# Side-chain chemistry at an antibody interface with protein adenylyltransferase

The target was protein adenylyltransferase: MELEKILETIRRIKPTLEKRYKVKSLALFGSYVRGEQKKTSDVDILVEFSEDADLFDLIALEEFLTEKLGIKVDVVPKNALRSELRESVFREAIKV

The starting antibody Fv, with heavy (HC) and light (LC) chains each numbered sequentially, was: VH: EVTLKESGPALVKPTQTLTLTCTFSGFSLSTSGIIVGWIRQPPGKALEWLANINGYDLKSYNPSLKNRLTISKDTSKNQVVLTMTNMDPVDTATYYCARTYSAVIDVWGQGTMVTVSS VL: DIQMTQSPSSLSASVGDRVTITCLASEDLDDKLAWYQQKPGKAPKLLIYAADTLQSGVPSRFSGSGSGTDYTLTISSLQPEDFATYYCQQALKSSSTFGGGTKVEIK

Predicted complex (target, then binder):
């Protein structure tokens, strides 16, 4: 699946992500954004949740996105991104 | 093989702080979707969930006990630690460490009995 | 906080009996419900997840059913090794609420 198709799919379901999955904002990063993805690559998504999001909200969001994309999704909470990785991730990230 | 093992004191006096360590193997907390948590069971009573933590240091606590509980991790040692303050005889229970994957507890430790007695 | 009401709290049954245990949730769980078996002196063991899916290695006499707020664990033909306490747990929110348990005893 190409980057543009991934972005299109996420944009279409974004209202559901916001209403049912407590998503405040999200962005793609990683190999799919760099065009370096392999057959086994996960889709990496940086997410900002509302303050009332919990651990199972993360799991539910990953499962929903994986179902909609047909590709394994790794959801990374924005506030959990390690400081040494923040600059490179923010540089390449594509907001949806 | 996925395993979890609880360690800590078997006897604690009232008002003391309990510290329990879960040492696990066969998986890493850095794996997406993995949670490690603590559940307790007083003798002859129901299971009571205490706390959860994931690899991103996101935590959740039982609301009735949140002021007494702290959960932490050391990912490099495959350890999760529970601290519970101001212990009371009603806190006497078997304490279990457990792995949650896909929101379901799929592996339990054997449990460790903690008695709180003056 | 999601409240889980499990019934009955105990039951007596004979080997070969069909046993049903119910679990009521205070809100729709979207099938995010698990069942556990616990034998005396042992840790709980996962039987069923996602309301109706058997965990690997669990005998086919166990089944799960239900949706929304109402869920059922069924043992189609009770065996001697099935005398245990059974717990439901909601898997929708991380405040991992358990039911109160159902003790299945030999008659």
């Amino acid at each position: 699946m190409e980057l543009e198709k991934i972005l299109e799919t996420i944009r279409r379901i974004k209202p559901t992500l916001e209403k049912r999955y407590k998503v405040k904002s999200l962005a793609l990063f990683g190999s799919y954004v760099r065009g370096e993805q392999k057959k086994t690559s996960d889709v990496d998504i940086l997410v900002e949740f509302s303050e009332d999001a919990d651990l199972f909200d993360l799991i539910a969001l990953e499962e929903f996105l994986t179902e909609k994309l047909g590709i394994k999704v790794d959801v990374v909470p924005k506030n959990a991104l390690r400081s040494e990785l923040r600059e490179s991730v923010f540089r390449e990230a594509i907001k949806v | 093989e996925v395993t979890l093992k609880e360690s800590g004191p078997a006897l604690v006096k009232p008002t003391q702080t309990l510290t329990l360590t879960c040492t696990f193997s066969g998986f890493s907390l850095s794996t997406s979707g993995i949670i490690v948590g603590w559940i307790r069971q007083p003798p002859g009573k129901a299971l009571e969930w205490l706390a959860n933590i994931n690899g991103y240091d996101l935590k959740s606590y039982n609301p009735s006990l949140k002021n007494r509980l702290t959960i932490s991790k050391d990912t490099s040692k495959n350890q999760v630690v529970l601290t519970m303050t101001n212990m009371d005889p009603v806190d006497t229970a078997t304490y279990y460490c457990a792995r949650t994957y896909s929101a379901v507890i799929d592996v339990w430790g054997q449990g460790t009995m903690v008695t709180v007695s003056s | 906080d999601i409240q889980m009401t499990q019934s009955p709290s105990s039951l007596s049954a004979s080997v070969g009996d069909r046993v049903t245990i119910t679990c009521l949730a205070s809100e729709d769980l979207d099938d995010k419900l698990a069942w556990y078996q616990q034998k005396p002196g042992k840790a709980p063991k996962l039987l069923i997840y996602a309301a109706d899916t058997l965990q690997s290695g669990v005998p086919s006499r166990f089944s799960g059913s239900g949706s929304g707020t109402d869920y059922t664990l069924t043992i189609s033909s009770l065996q001697p090794e099935d005398f245990a306490t059974y717990y439901c747990q909601q898997a929708l929110k991380s405040s991992s609420t358990f039911g109160g348990g159902t003790k299945v005893e030999i008659k």

Every structure here was modeled, and every verdict on binding was a prediction drawn from those models rather than a measurement.

## The hydrophobic patch at target L55, F56 and I59

Trial 1 combined HC I35R, HC T100N and LC S96H, and was strongly disfavored by the calculation relative to the starting design, the first baseline. HC I35 had rested against target L55, F56 and I59, with HC T100 also against F56. The variant could not be placed reliably. Polar groups probably suited this greasy patch poorly, since they would shed water without gaining partners.

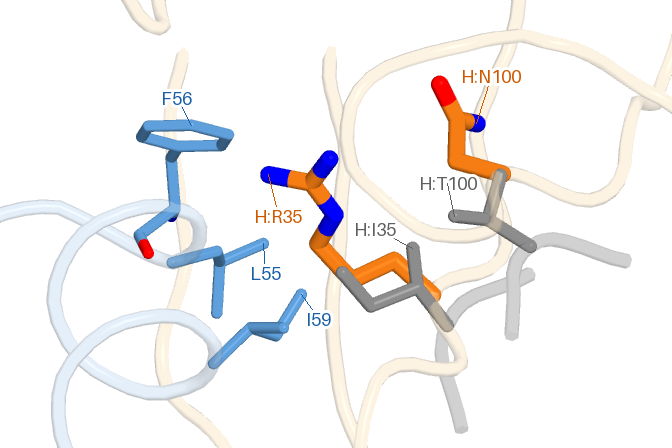
HC I35R and HC T100N near target L55, F56 and I59, with old side chains gray, new ones orange and target residues blue. Here and below, any dashes link polar atoms that lie close in one sampled model; the text goes by what most predictions agree on, which may be fewer bonds.

Trial 2, with HC I35K, LC L92F and LC S94Y, was predicted to bind far worse. LC S94 had hydrogen-bonded to target D54 while lying against L55 and F56. No dependable arrangement emerged, so the cause remained an inference: another charge at HC 35, crowding by two new rings, or both.

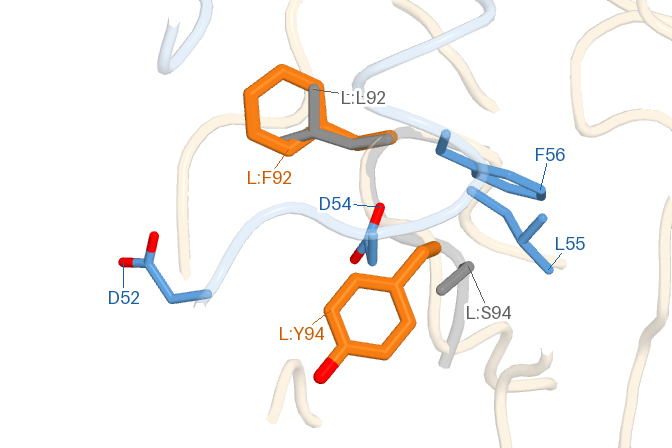
LC S94Y and LC L92F, overlaid on the earlier pose, near target D54, L55 and F56.

Trial 3 paired HC A103Q with LC K93M and was predicted to bind better, becoming the baseline. HC A103 had touched target F56, whereas the longer glutamine reached target I59. The uncharged LC M93 settled against target F56, which the lysine had only grazed.

The whole binder also shifted. HC W49 met target F56, HC L58 met target L58, and HC K59 formed a backbone-to-backbone hydrogen bond with target L55. In exchange, HC I35 and HC T100 left target F56, and HC Y56 lost its hydrogen bond to target D74. The gain may have come from this reseating as much as from either side chain.

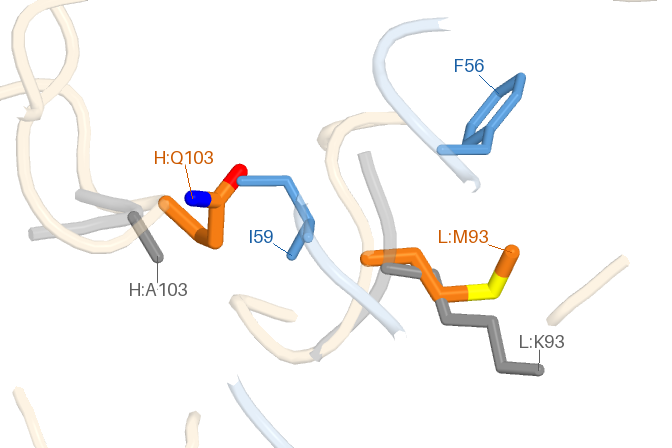
HC A103Q and LC K93M near target F56 and I59, with the old binder overlaid on the new pose.

Trial 4 introduced HC S30D, HC I105M and LC S96Y, and the calculation favored it, so all three were carried forward. HC D30 made a salt bridge with target R82, which the serine had scarcely reached. LC Y96 brought a ring against target F56 where there had been no lasting contact, while HC 105 still had no steady partner. Elsewhere, HC N52 met target L55, and HC S60 hydrogen-bonded to target D54 and the L55 backbone. Charge pairing and aromatic packing were both plausible contributors, but neither was tested alone.

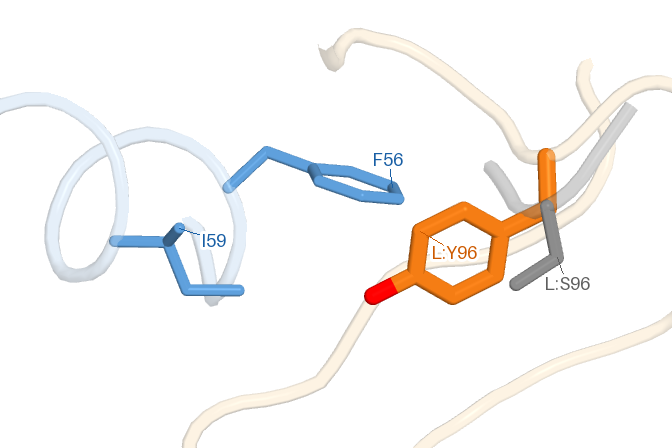
LC S96Y near target F56 and I59, with the old binder overlaid on the new pose.

## CDR-H2 and the target surface from D74 to A80

In trial 5, HC S32G with HC Y56D was heavily disfavored. Glycine gave up the serine's hydrogen bond to target D74. HC Y56 had covered target V76, P77 and A80, but aspartate no longer reached V76. A small acid was probably a poor match for this nonpolar surface, particularly with target D74 nearby.

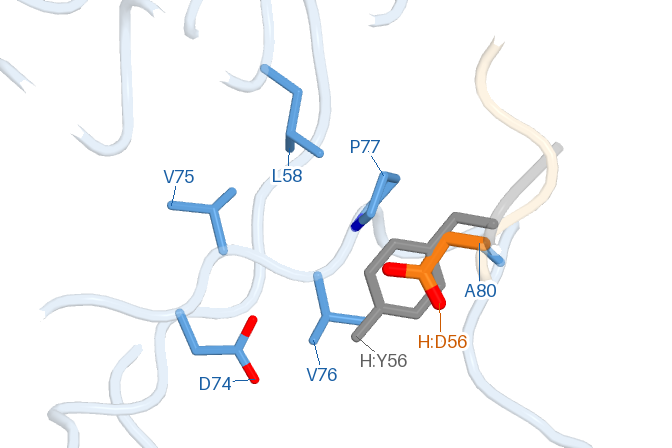
HC Y56D near target D74, V76, P77 and A80.

Trial 6 made HC N54D, HC S102R and LC S94D, and predicted binding was much worse. The contacts did not explain why: HC 54 still lay against target L55, HC 102 had no steady partner, and LC 94 still skimmed target F56. Placing acids beside hydrophobic residues may have carried a cost even with the contacts unchanged.

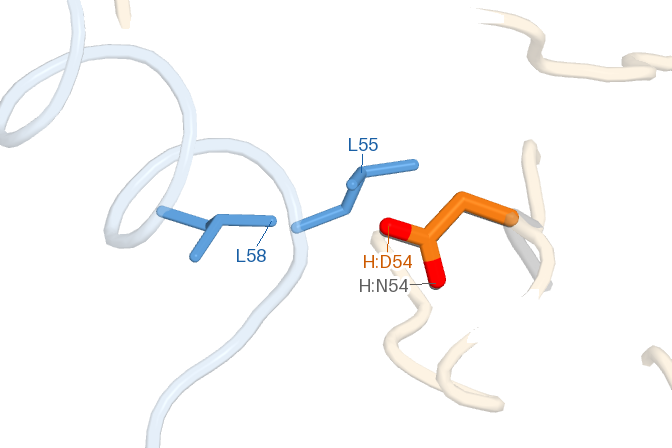
HC N54D near target L55 and L58.

Trial 7 brought together HC N52V, HC N54Y and HC Y56F, a set the calculation strongly disfavored. Both asparagines had contacted target L55, and the tyrosine had covered target V76, P77 and A80. The model found no trustworthy placement. Making the loop more hydrophobic was evidently not enough; its shape or polar groups may also have mattered.

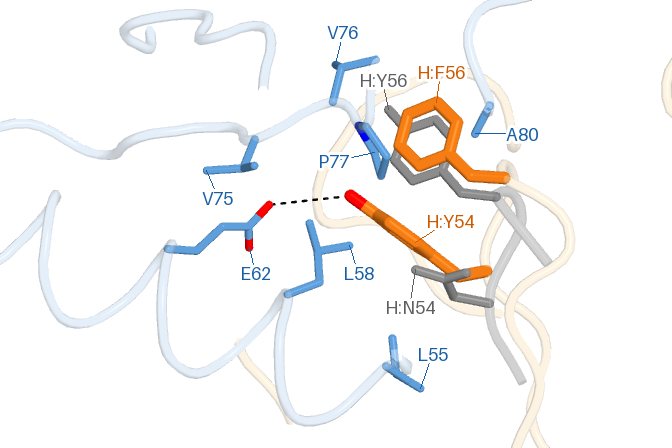
HC Y56F and HC N54Y near target L55, L58, V76, P77 and A80.

Trial 8 joined HC Y56K to the reversion LC M93K and was predicted to bind far worse. It removed the ring lying over target V76, P77 and A80, along with a methionine that by then touched target A60. The new pose was too uncertain to show what either lysine did.

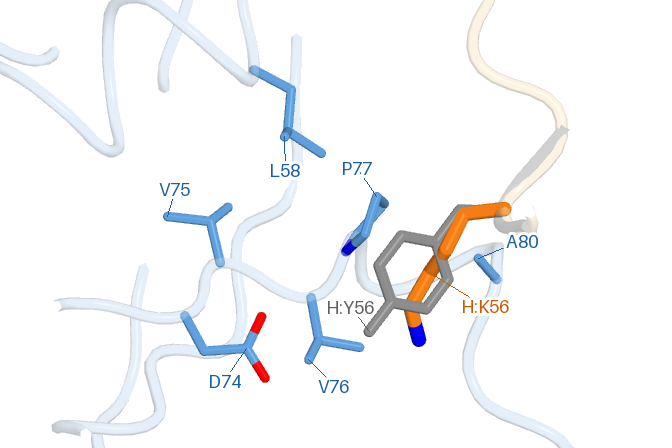
HC Y56K, overlaid on the earlier pose, near target D74, V76, P77 and A80.

For trial 9, HC Y56R and LC K32V, the prediction was much worse binding. Besides replacing the tyrosine, this pair removed the lysine that had formed a salt bridge with target E63. Either loss could have mattered, and no reliable complex was available to distinguish them.

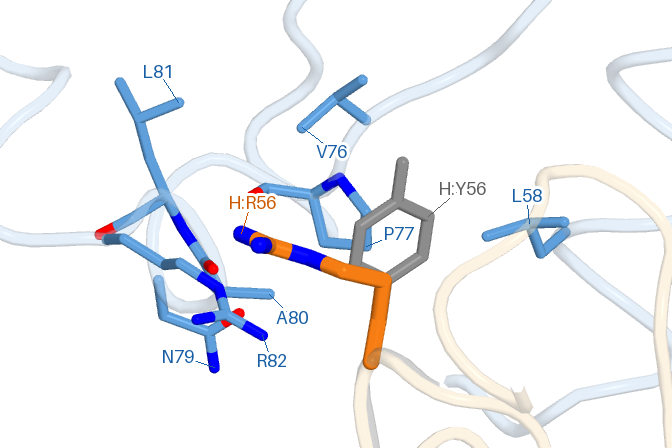
HC Y56R, overlaid on the earlier pose, near target V76, P77, A80 and R82.

## CDR-L3 and the target helix bearing F56, I59 and E63

Trial 10 tested HC D30I with LC S94W and was sharply disfavored. Tryptophan lay against target F56 and I59, where serine had only brushed F56. However, isoleucine could not keep the salt bridge to target R82. HC N52 also left target L55, and HC S60 lost its hydrogen bonds to target D54 and L55. The added hydrophobic contact apparently did not repay these losses.

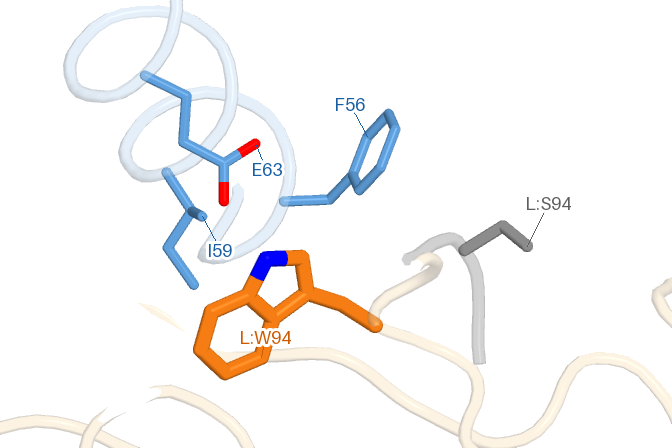
LC S94W near target F56, I59 and E63, with the old binder overlaid on the new pose.

Trial 11, comprising HC Q103D, LC S94I and LC S95R, was predicted to bind far worse. HC Q103 had leaned on target I59, whereas aspartate sat close to target E63, where like charges would be expected to repel. LC I94 reached target L55, F56 and I59, and LC 95 remained at the fringe of F56. The HC N52 contact and HC S60 hydrogen bonds disappeared again, so the repulsion was only one candidate cause.

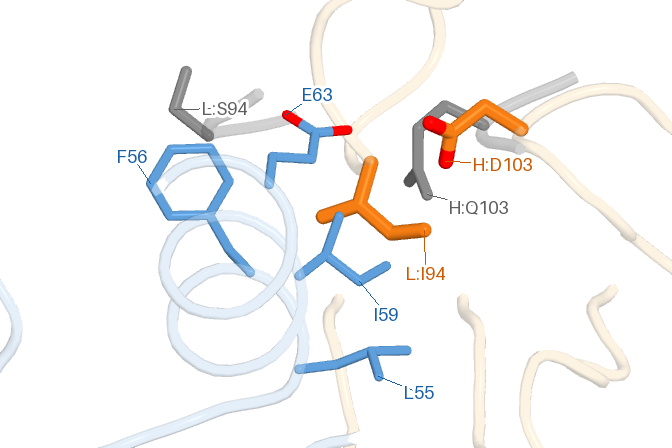
HC Q103D and LC S94I near target L55, F56, I59 and E63.

## The flanks of the patch: target P77, A60 and K72

Trial 12 coupled HC Y56K with LC S94N, and the calculation disfavored it by a wide margin. The lysine formed a salt bridge with target D74 and ran along V75, V76 and P77, but lacked the tyrosine's contact with A80. Meanwhile HC S32 lost its own bond to target D74, and HC N52 left target L55. LC 94 still only grazed target F56. The new ion pair seemed a poor trade for the ring and the existing hydrogen bond.

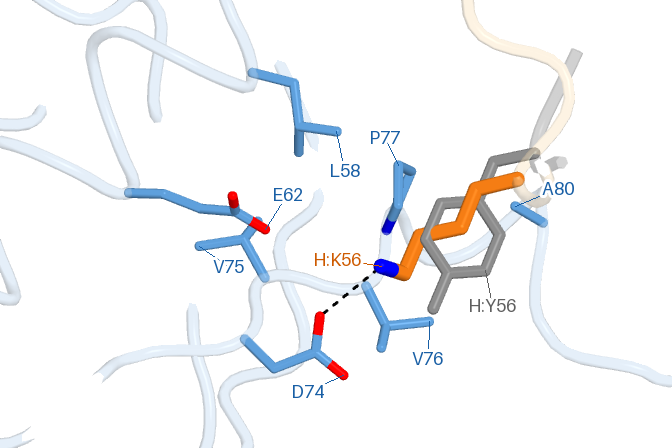
HC Y56K near target D74, V75, V76, P77 and A80.

Trial 13 used HC Q103P and LC M93K and was predicted to bind worse. Proline gave up the glutamine's contact with target I59 and just brushed E63. Lysine exchanged the methionine's contact with target A60 for a faint one with F56, and HC N52 drew away from target L55. Thinner packing along the helix was a plausible cause, as was proline's constraint on the loop backbone.

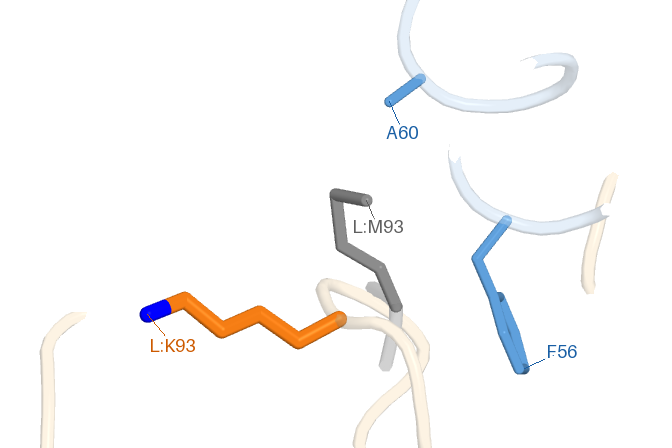
LC M93K near target F56 and A60.

With HC N54L and HC Y56K, trial 14 was strongly disfavored. It changed a partner of target L55 together with the ring over target V76, P77 and A80, and yielded no credible pose. Every replacement of HC Y56 had now accompanied a large predicted loss, which suggested that tyrosine mattered there, although it was never changed alone.

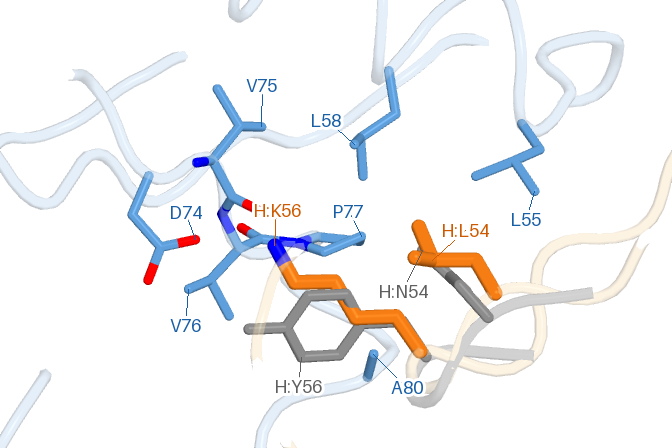
HC Y56K and HC N54L, overlaid on the earlier pose, near target L55, V76, P77 and A80.

Trial 15 combined HC S102R with LC M93K and was favored by the calculation, becoming the baseline. HC S102 had lacked a steady partner, but arginine reached target K72. Both were positively charged, so this was packing, perhaps through their hydrocarbon segments, and no salt bridge. LC 93 let go of target A60, while LC S94 settled against target I59 and LC S95 against target F56. The HC N52 contact and HC S60 hydrogen bonds were lost.

Those same losses had accompanied disfavored trials, so they were unlikely to explain those results alone. Both substitutions had also appeared in disfavored combinations, a reminder that a verdict on a group need not apply to each member.

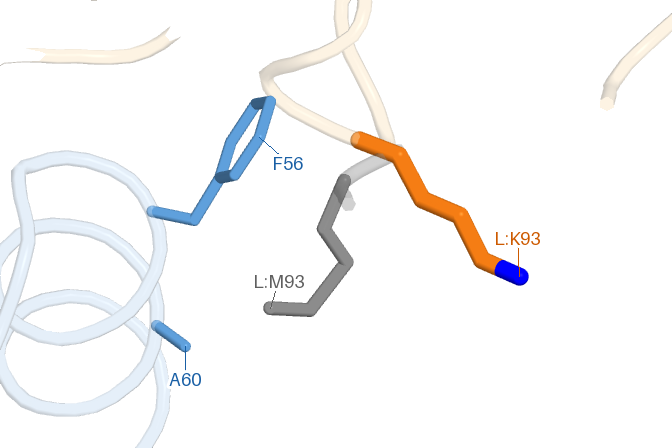
LC M93K beside target F56 and A60.

## HC 60 and the surroundings of target F56

Trial 16, HC I35L plus HC S60R, was predicted to bind much worse. Arginine kept the serine's contact with target F56 and added one with L55, plus a salt bridge to D54. Leucine kept target L55 but lost I59. HC W49 and LC S95 both left target F56, and LC S94 moved from target I59 to F56. The altered branching at HC 35 or the bulk at HC 60 may have upset a close fit.

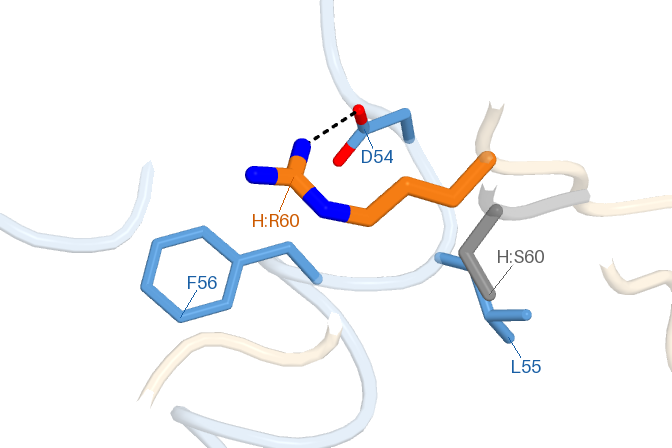
HC S60R near target D54, L55 and F56.

Trial 17 made HC S60L and HC Q103R, which the calculation heavily disfavored. Leucine lost the serine's contact with target F56, while arginine reached F56 from a position that had only skimmed target I59 and E63. The binder shifted, separating HC W49 from target F56, moving LC S94 from target I59 to F56, and breaking the salt bridge between LC K32 and target E63. That disruption probably outweighed the new contacts.

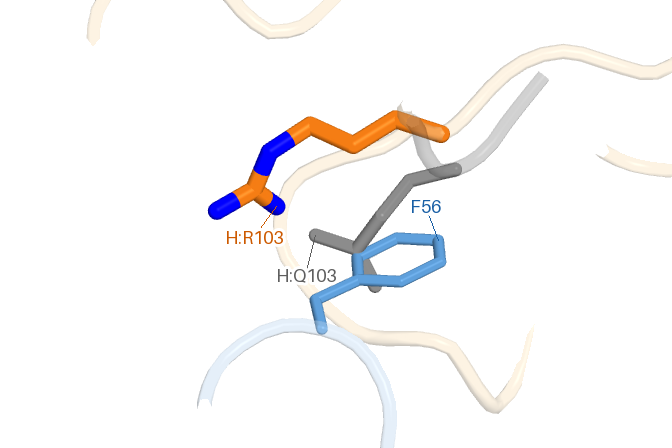
HC Q103R near target F56, with the old binder overlaid on the new pose.

## The interface as a whole

The best design came from trial 15 and was predicted to bind far better than the start, with a confidently modeled interface. It carried HC S30D, HC S102R, HC A103Q, HC I105M and LC S96Y, with LC 93 back at its original lysine.

Its sequence was: VH: EVTLKESGPALVKPTQTLTLTCTFSGFSLDTSGIIVGWIRQPPGKALEWLANINGYDLKSYNPSLKNRLTISKDTSKNQVVLTMTNMDPVDTATYYCARTYRQVMDVWGQGTMVTVSS VL: DIQMTQSPSSLSASVGDRVTITCLASEDLDDKLAWYQQKPGKAPKLLIYAADTLQSGVPSRFSGSGSGTDYTLTISSLQPEDFATYYCQQALKSSYTFGGGTKVEIK

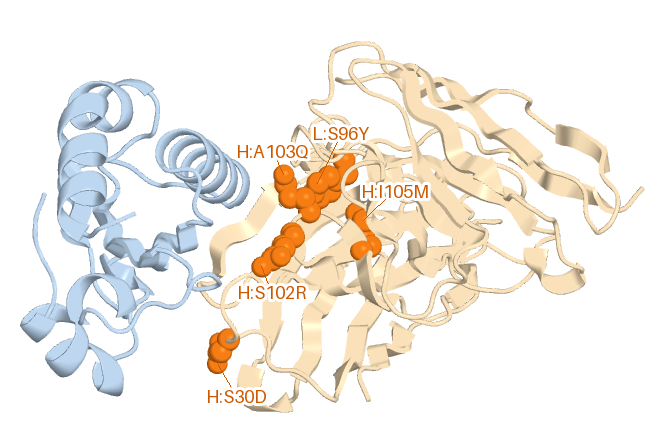
The final complex, with the target pale blue, the binder pale orange and side chains that differ from the start as orange spheres.

The predictions favored a close, largely uncharged cover for target L55, F56 and I59. It came from hydrophobic HC I35, HC W49 and HC L58, small polar HC N54, HC S60, LC S94 and LC S95, and the backbone hydrogen bond of HC K59. They also favored tyrosine at HC 56 over target V76, P77 and A80. Around this core, HC S32 hydrogen-bonded to target D74, LC K32 paired with target E63, and the long HC R102 lay against target K72. An acid at HC 30, glutamine at HC 103 and tyrosine at LC 96 were favored within combinations, although none was among the main final contacts.

The calculation disfavored combinations that put charge at HC 35, replaced HC Y56, enlarged LC S94 or HC S60, or set an acid beside target E63. An extra salt bridge or a larger hydrophobic side chain did not by itself ensure better predicted binding, so each was best judged alongside the contacts it displaced.